Designing a minibinder for the PpiC domain of SurA

The target is the PpiC domain of the chaperone SurA from Methylococcus capsulatus.

Target sequence: DREYRLGHILIATPREASPDEVKKARERADRVVKELKAGLDFKDASIRYSDDPQALEGGDLGWRKLSEIPSHIAEVVGGMKDGEVSDPIRSPGGYHIVKMLA

Starting binder: MKLTDEEKFYKARDEVIEILAEYRKEYAKAKSKKDKKKIIKKFKEKEAKPKKIVNALASKFGEF

The two are predicted to dock like this:
Amino acid sequence: DREYRLGHILIATPREASPDEVKKARERADRVVKELKAGLDFKDASIRYSDDPQALEGGDLGWRKLSEIPSHIAEVVGGMKDGEVSDPIRSPGGYHIVKMLA
Amino acid sequence: MKLTDEEKFYKARDEVIEILAEYRKEYAKAKSKKDKKKIIKKFKEKEAKPKKIVNALASKFGEF
Repeated sequence: DREYRLGHILIATPREASPDEVKKARERADRVVKELKAGLDFKDASIRYSDDPQALEGGDLGWRKLSEIPSHIAEVVGGMKDGEVSDPIRSPGGYHIVKMLA
Repeated sequence: MKLTDEEKFYKARDEVIEILAEYRKEYAKAKSKKDKKKIIKKFKEKEAKPKKIVNALASKFGEF
């Protein structure tokens, strides 16, 4: 198994999110991705925006094997280049933004 | 009353989200980098307990 080091940002939706709440969360996630691609540091974006438990540590998940990554995120990660930031990835918990750190 | 792993996960997740929402309000009001660092440290301590639960259980529910 290859190992990946990922940065992670979560834009959370409520567990029982309405379609409008999902749409608003996607719009927020899209803005964060736009800021990241325009040069905002991923750690700073995590500190500002992320709902993830690692948010205040800059979103660094450490090294993960592909098998340790949720499958819908793993599908995206497997195609990413070093330094690349994903588009928002939907899960029941919200929208995930990942960065390939190594 | 005993909670299932799913109930533990979502309860802890909601706690972290609420703590981070409060954090963002204080962070937005802070005027200096030193104050922002103090706020980050304060809220790292506040989230520590529910954060451990989320990290232990998230993979079971397709999350980080």

All structures and outcomes here are computed predictions, and none is a laboratory measurement.

1. Binder Glu47, in helix 2, grazes target Pro53 and Leu56, while Phe64, ending the tail, rests against target His8, Leu61, Ile69, Pro70 and Ile73. What do E47P and F64Y do together? Prediction: The design is expected to be a weaker binder. Pro47 has no lasting contact, and Tyr64 touches only target His8 and His96. Proline may disturb the helix, or the hydroxyl may suit the largely nonpolar patch poorly.

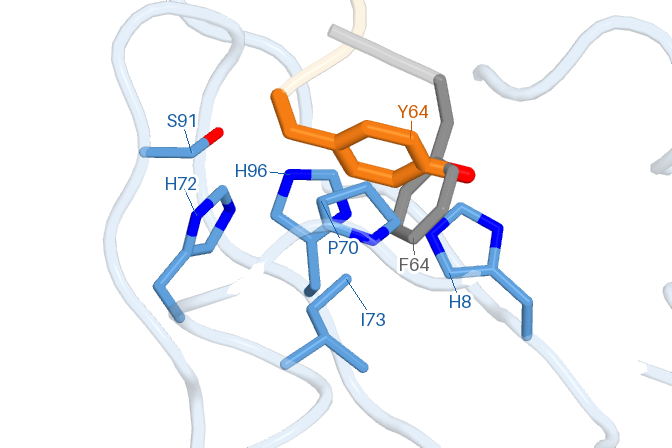
F64Y near target His8, Pro70, Ile73 and His96, with the old binder overlaid on the new pose, the old side chain gray, the new one orange and target residues blue. The close-ups each come from a single predicted structure, whose polar contacts are dashed; the discussion ignores those that don't recur across predictions.

2. Binder Leu20, in helix 1, lies against target Asp51 and Leu56. How does L20N fare? Prediction: Weaker binding is expected. Asn20 hydrogen-bonds to Asp51 but leaves Leu56, and an exposed polar bond probably cannot repay the lost hydrophobic contact.

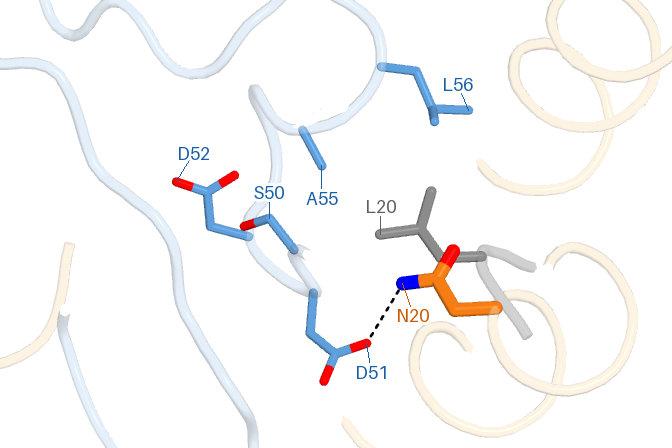
L20N near target Asp51 and Leu56.

3. Binder Arg24, in helix 1, forms a salt bridge with target Asp51 and hydrogen-bonds to the backbone of target Ser50. What follows from R24K? Prediction: Expected binding is about the same, and Arg24 stays. Lysine keeps both interactions and adds contact with target Tyr49, suggesting that either long, positive side chain serves.

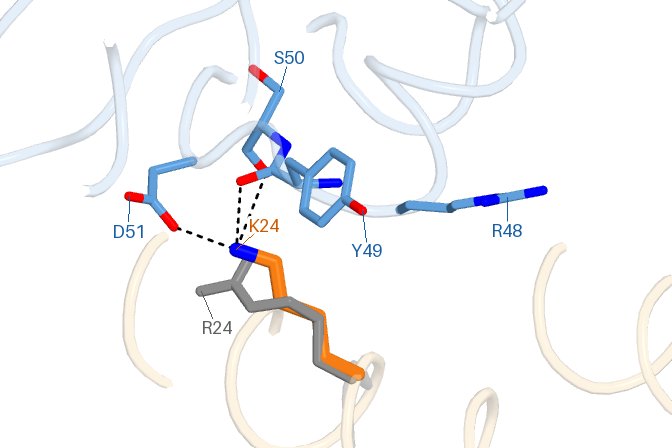
R24K near target Tyr49, Ser50 and Asp51.

4. What if L20I puts an isomer in place of the binder leucine that touches target Asp51 and Leu56? Prediction: This should be a weaker binder. Ile20 keeps Asp51 but loses Leu56. Isoleucine branches closer to the backbone, so shape appears to matter here as well as hydrophobicity.

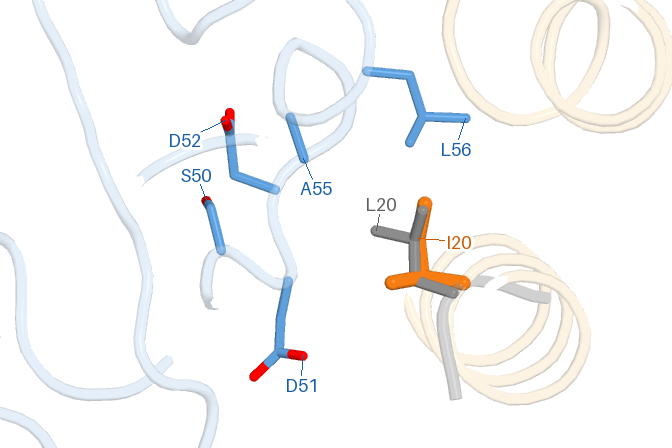
L20I near target Asp51 and Leu56.

5. In the binder's tail, Glu63 hydrogen-bonds to target Ser91, His96 and the Gly93 backbone, and Phe64 covers the patch around target Pro70. What happens with E63R and F64L? Prediction: The pair is expected to weaken binding. Arg63 trades those bonds for a salt bridge with target Asp52, and Leu64 retains only Pro70 and Ile73. Either loss could be responsible.

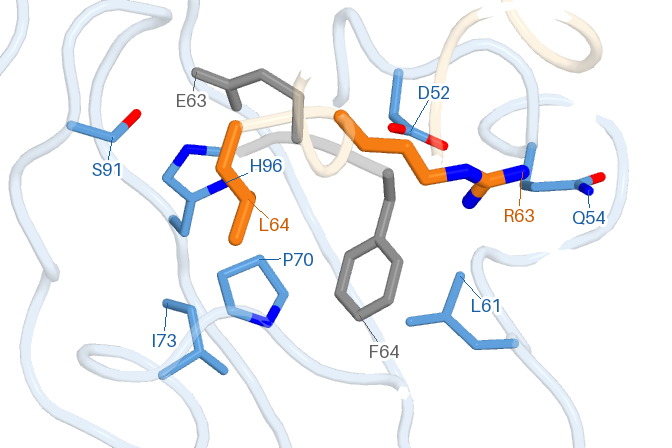
E63R and F64L near target Asp52, Pro70, Ile73 and His96, with the old binder overlaid on the new pose.

6. How does E63W alone fare, replacing the binder glutamate that bonds to target Ser91, Gly93 and His96? Prediction: A weaker binder is expected. Trp63 loses those bonds and moves onto the patch used by binder Phe64, which loses target His8. The rings may compete for one surface, leaving the polar site unserved.

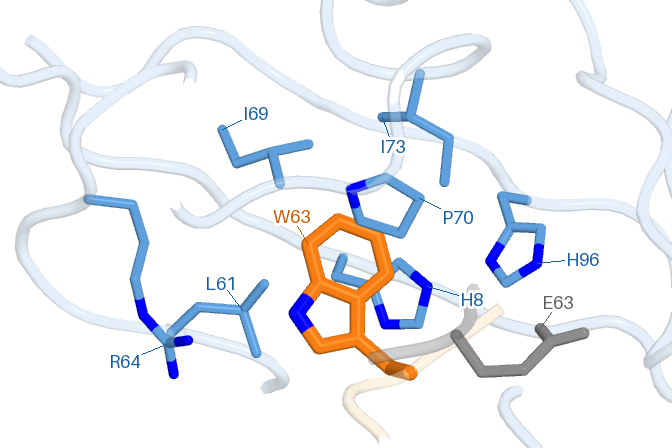
E63W near target His8, Leu61, Pro70, Ile73 and His96.

7. L20Y puts an aromatic ring where binder Leu20 meets target Asp51 and Leu56. What is the effect? Prediction: The variant is expected to bind more weakly. Yet Tyr20 keeps both contacts, adds target Ala55 and hydrogen-bonds to the backbone of target Asp52. The contacts do not explain this, though the ring may fit less comfortably than leucine.

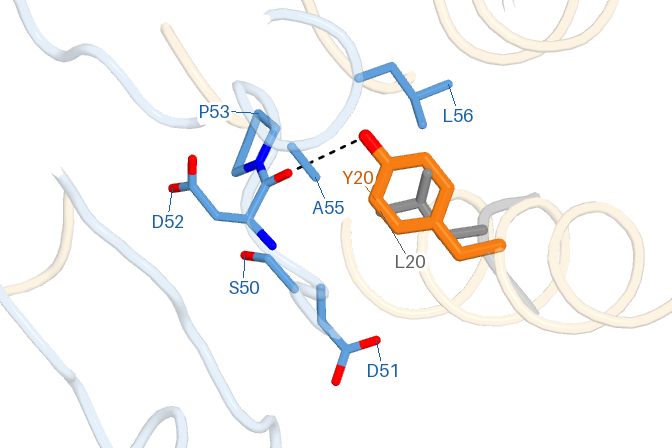
L20Y near target Asp51, Asp52, Ala55 and Leu56.

8. Binder Tyr10, in helix 1, leans on target Arg15, and binder Lys44, in helix 2, on target Leu56. What comes of Y10D with K44H? Prediction: The result is expected to be a weaker binder. Both contacts persist, while Asp10 adds a salt bridge to Arg15 and His44 a hydrogen bond to target Glu57. These gains leave the decline unexplained, and neither substitution can be singled out.

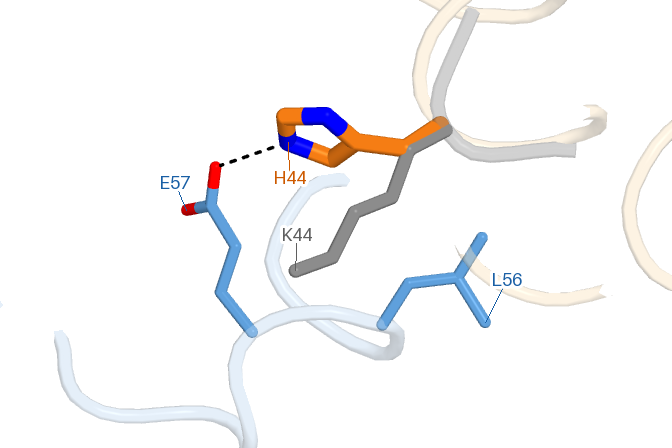
K44H near target Leu56 and Glu57.

9. Binder Phe43, in helix 2, only brushes target Leu56. Does F43Y change anything? Prediction: Binding is expected to be essentially unchanged, so Phe43 remains. Tyr43 is just as peripheral, and its hydroxyl finds no target partner.

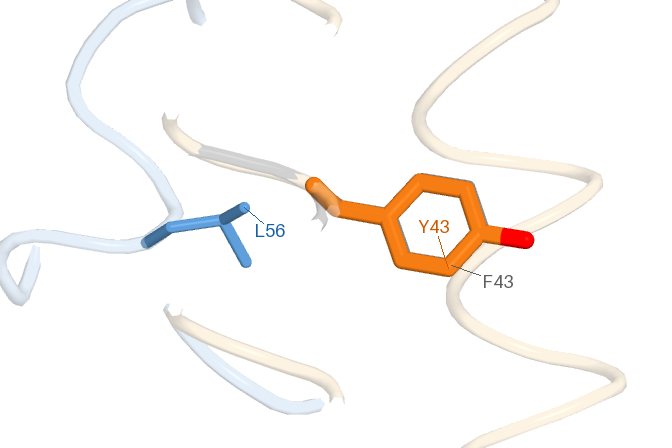
F43Y near target Leu56.

10. Binder Phe64 contacts target His8, Leu61, Ile69, Pro70 and Ile73. What does F64I do? Prediction: This design is expected to be a stronger binder and becomes the running best. Ile64 keeps all those contacts except Ile69. A compact, branched hydrocarbon may settle into this patch more easily than a flat ring.

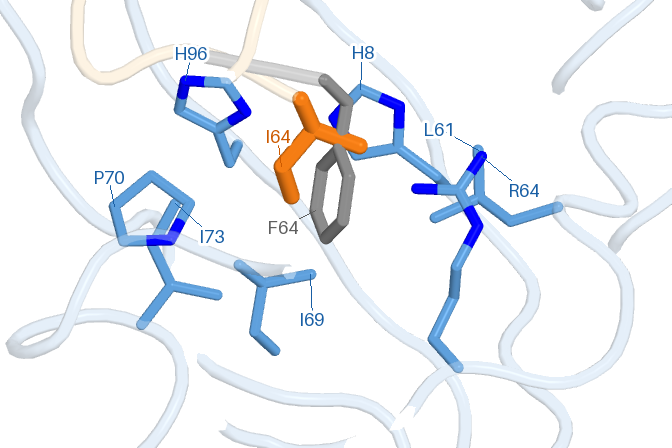
F64I near target His8, Leu61, Ile69, Pro70 and Ile73.

11. Binder Lys36, in helix 2, has no lasting contact with the target. Does K36A matter? Prediction: It is expected to make a weaker binder. Ala36 makes no contact either, so the interface offers no explanation. An effect on the binder's own fold or charge is possible.

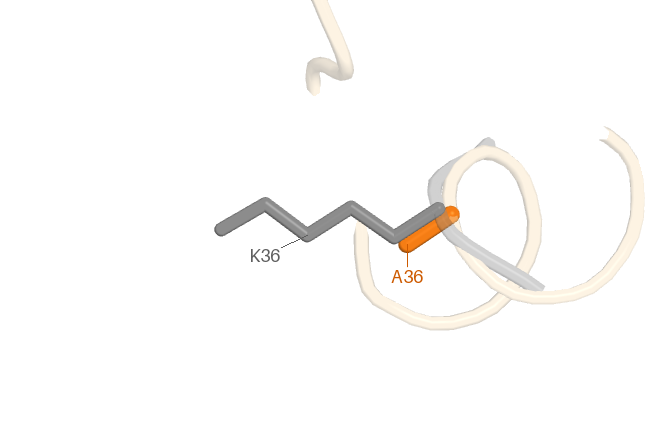
K36A, with no target residue close enough to draw.

12. Binder Arg13, in helix 1, hydrogen-bonds to the backbones of target Thr13 and Gly93 and lies against the latter. How does R13Q fare? Prediction: Expected binding weakens. Gln13 holds no steady contact, probably because it lacks the reach and the multiple hydrogen-bond donors that let arginine span two target loops.

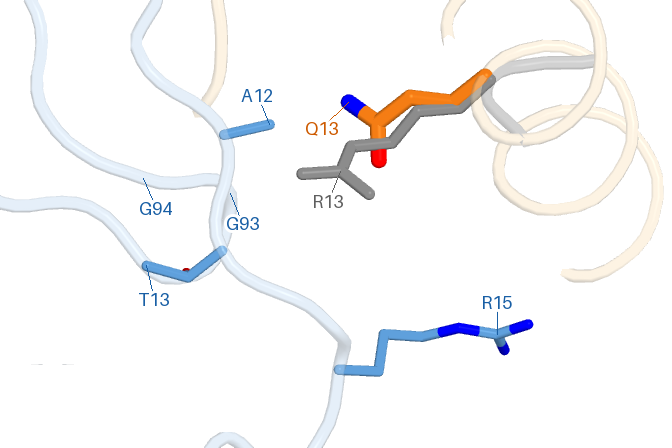
R13Q near target Thr13 and Gly93.

13. Binder Glu47 still only skims target Pro53 and Leu56. What follows from E47L? Prediction: A stronger binder is expected, and it becomes the running best, carrying Leu47 and Ile64. Leu47 packs against Leu56, a nonpolar surface that likely suits it better than glutamate. Binder Val16, Leu20 and Lys51 gain contacts with target Pro53, Ala55 and Gln54, respectively, although some packing on target Ile47 and Leu61 is lost.

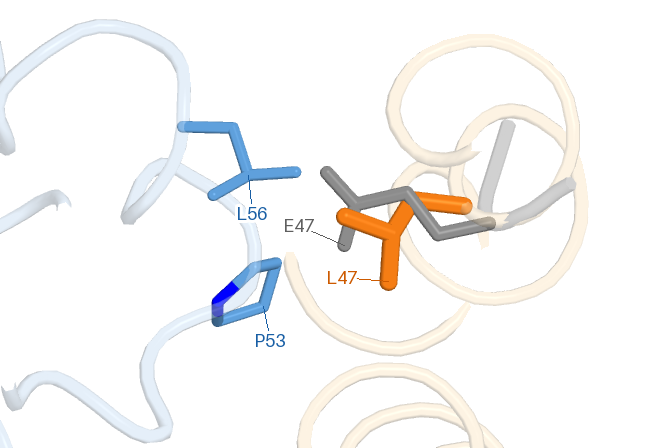
E47L near target Pro53 and Leu56.

14. In the binder's tail, Gly62 lightly touches target Pro70, His72 and Ser91, and Glu63 bonds to target Ser91, Gly93 and His96. What do G62A and E63G do together? Prediction: The design is expected to be a much weaker binder. Ala62 makes no steady contact, and Gly63 only grazes Pro70. Losing the glutamate's bonds is a likely cause, in line with trial 6, but alanine may also restrict the tail's shape.

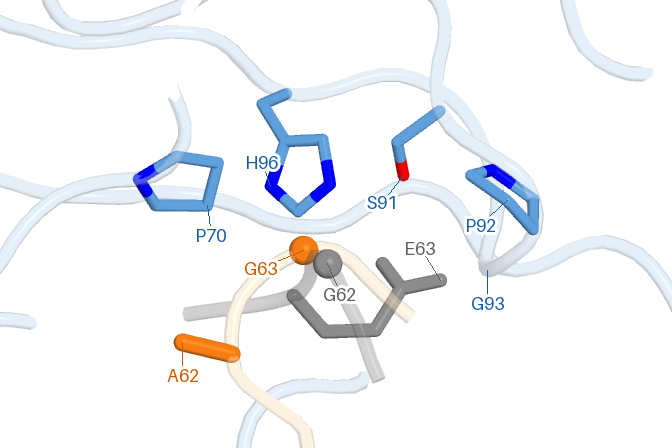
G62A and E63G near target Pro70, Ser91, Gly93 and His96.

15. Binder Val54, in helix 2, rests on target Pro53, and binder Ile64 now touches target His8, Ile69, Pro70 and Ile73. How do V54A and I64F fare? Prediction: Together they should give a weaker binder. Ala54 scarcely reaches Pro53, while Phe64 keeps the patch and adds target Leu61. Trial 10 suggests that restoring phenylalanine costs something, and the smaller alanine may contribute.

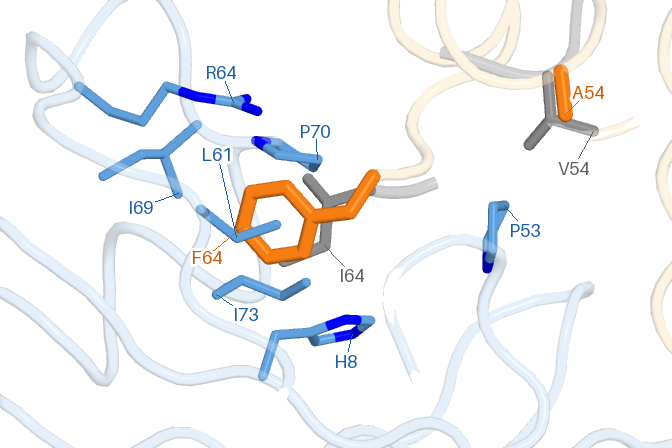
V54A and I64F near target Pro53, His8, Leu61, Pro70 and Ile73.

16. What about I64H, at the binder residue nestled against target His8, Ile69, Pro70 and Ile73? Prediction: Binding is expected to be weaker. His64 makes only glancing contacts, and neighbouring Glu63 loses its bond to target His96. A polar ring seems a poor match for this mostly hydrophobic site.

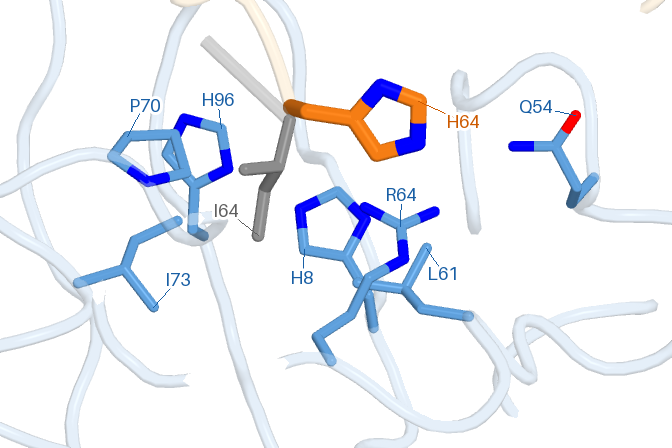
I64H near target His8, Pro70, Ile73 and His96.

17. Binder Leu20 contacts target Asp51, Ala55 and Leu56, and binder Leu47 shares Leu56. What results from L20R with L47F? Prediction: A far weaker binder is expected. Phe47 stays on Leu56, but Arg20 abandons its packing and bonds to the backbones of target Ile47 and Ser50, which binder Tyr23 and Arg24 lose as partners. Arginine plausibly disrupts this arrangement, though the phenylalanine's share is unknown.

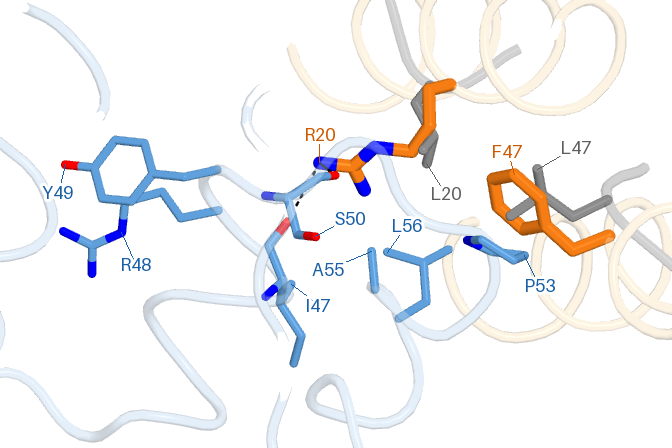
L20R and L47F near target Ile47, Ser50, Ala55 and Leu56.

18. Binder Met1, at the N-terminus, has no steady target contact, while binder Tyr23, in helix 1, touches target Leu56 and hydrogen-bonds to the backbone of target Ile47. What do M1Q and Y23F do? Prediction: The pair is expected to give a stronger binder, and both join the running best. Phe23 gives up the hydrogen bond but packs against both target residues, and binder Tyr27 regains target Ile47. Better nonpolar packing is a plausible reason, although Gln1, also without steady contacts, could contribute.

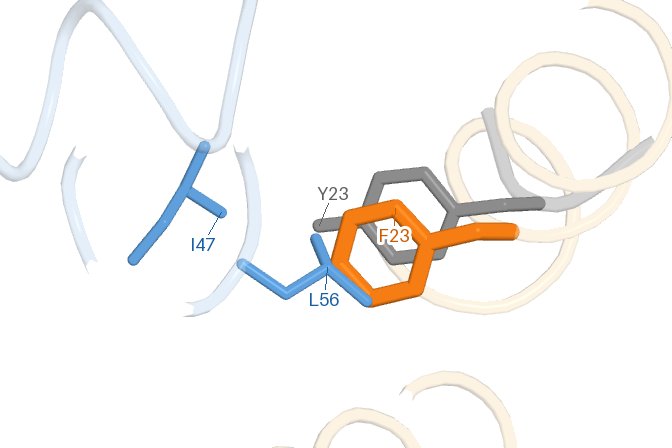
Y23F near target Ile47 and Leu56.

19. In helix 2, binder Val54 sits on target Pro53, and binder Asn55 hydrogen-bonds to target Gln54. What is the effect of V54F and N55S? Prediction: The design is expected to bind about as well as before, and neither substitution is kept. Phe54 stays on Pro53, while Ser55 hardly reaches Gln54. Both positions may be tolerant, or the effects may cancel.

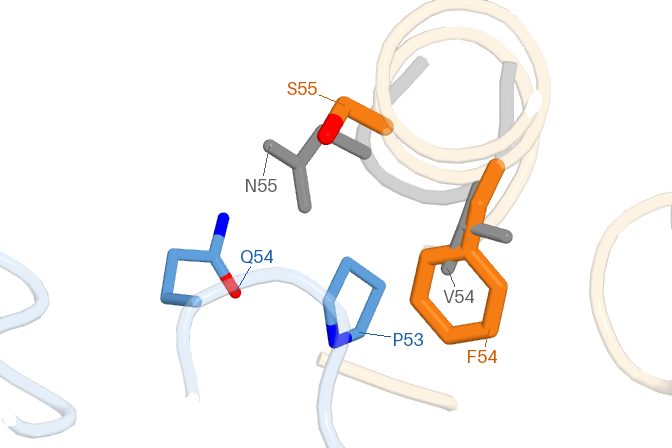
V54F and N55S near target Pro53 and Gln54.

The best design overall comes from trial 18. It carries M1Q, Y23F, E47L and F64I, and is expected to be a much stronger binder than the starting design, with a confidently modelled interface.

Final binder: QKLTDEEKFYKARDEVIEILAEFRKEYAKAKSKKDKKKIIKKFKEKLAKPKKIVNALASKFGEI

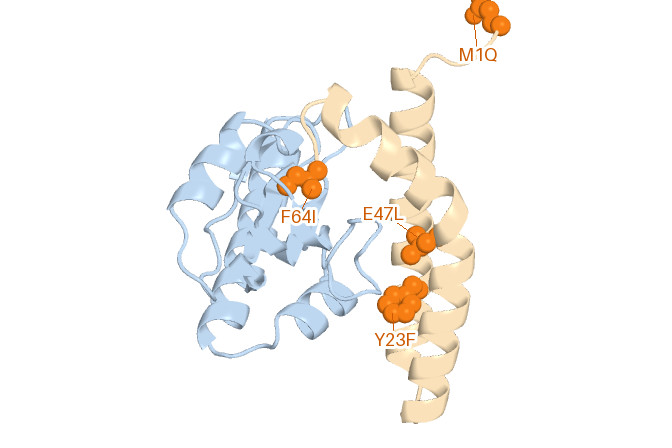
The final complex, with the target pale blue, the binder pale orange and side chains that differ from the start as orange spheres.

Against this target, the predictions favor nonpolar packing around target Leu56, supplied by leucines at binder positions 20 and 47 and, less certainly, phenylalanine at 23. Binder Val16 and Val54 cover nearby target Pro53. At the hydrophobic patch formed by target Leu61, Ile69, Pro70 and Ile73 beside His8, they favor isoleucine at binder position 64 over phenylalanine or histidine.

They also favor well-placed polar anchors on the binder: Arg13 for the backbones of target Thr13 and Gly93, arginine or lysine at 24 for target Ser50 and Asp51, and Glu63 for target Ser91, Gly93 and His96.

The predictions argue against shortening Arg13, replacing Glu63, or giving position 20 a polar, aromatic or differently branched side chain. Added contacts alone are no sign of a better design, and even a binder residue away from the interface, such as Lys36, may be worth keeping.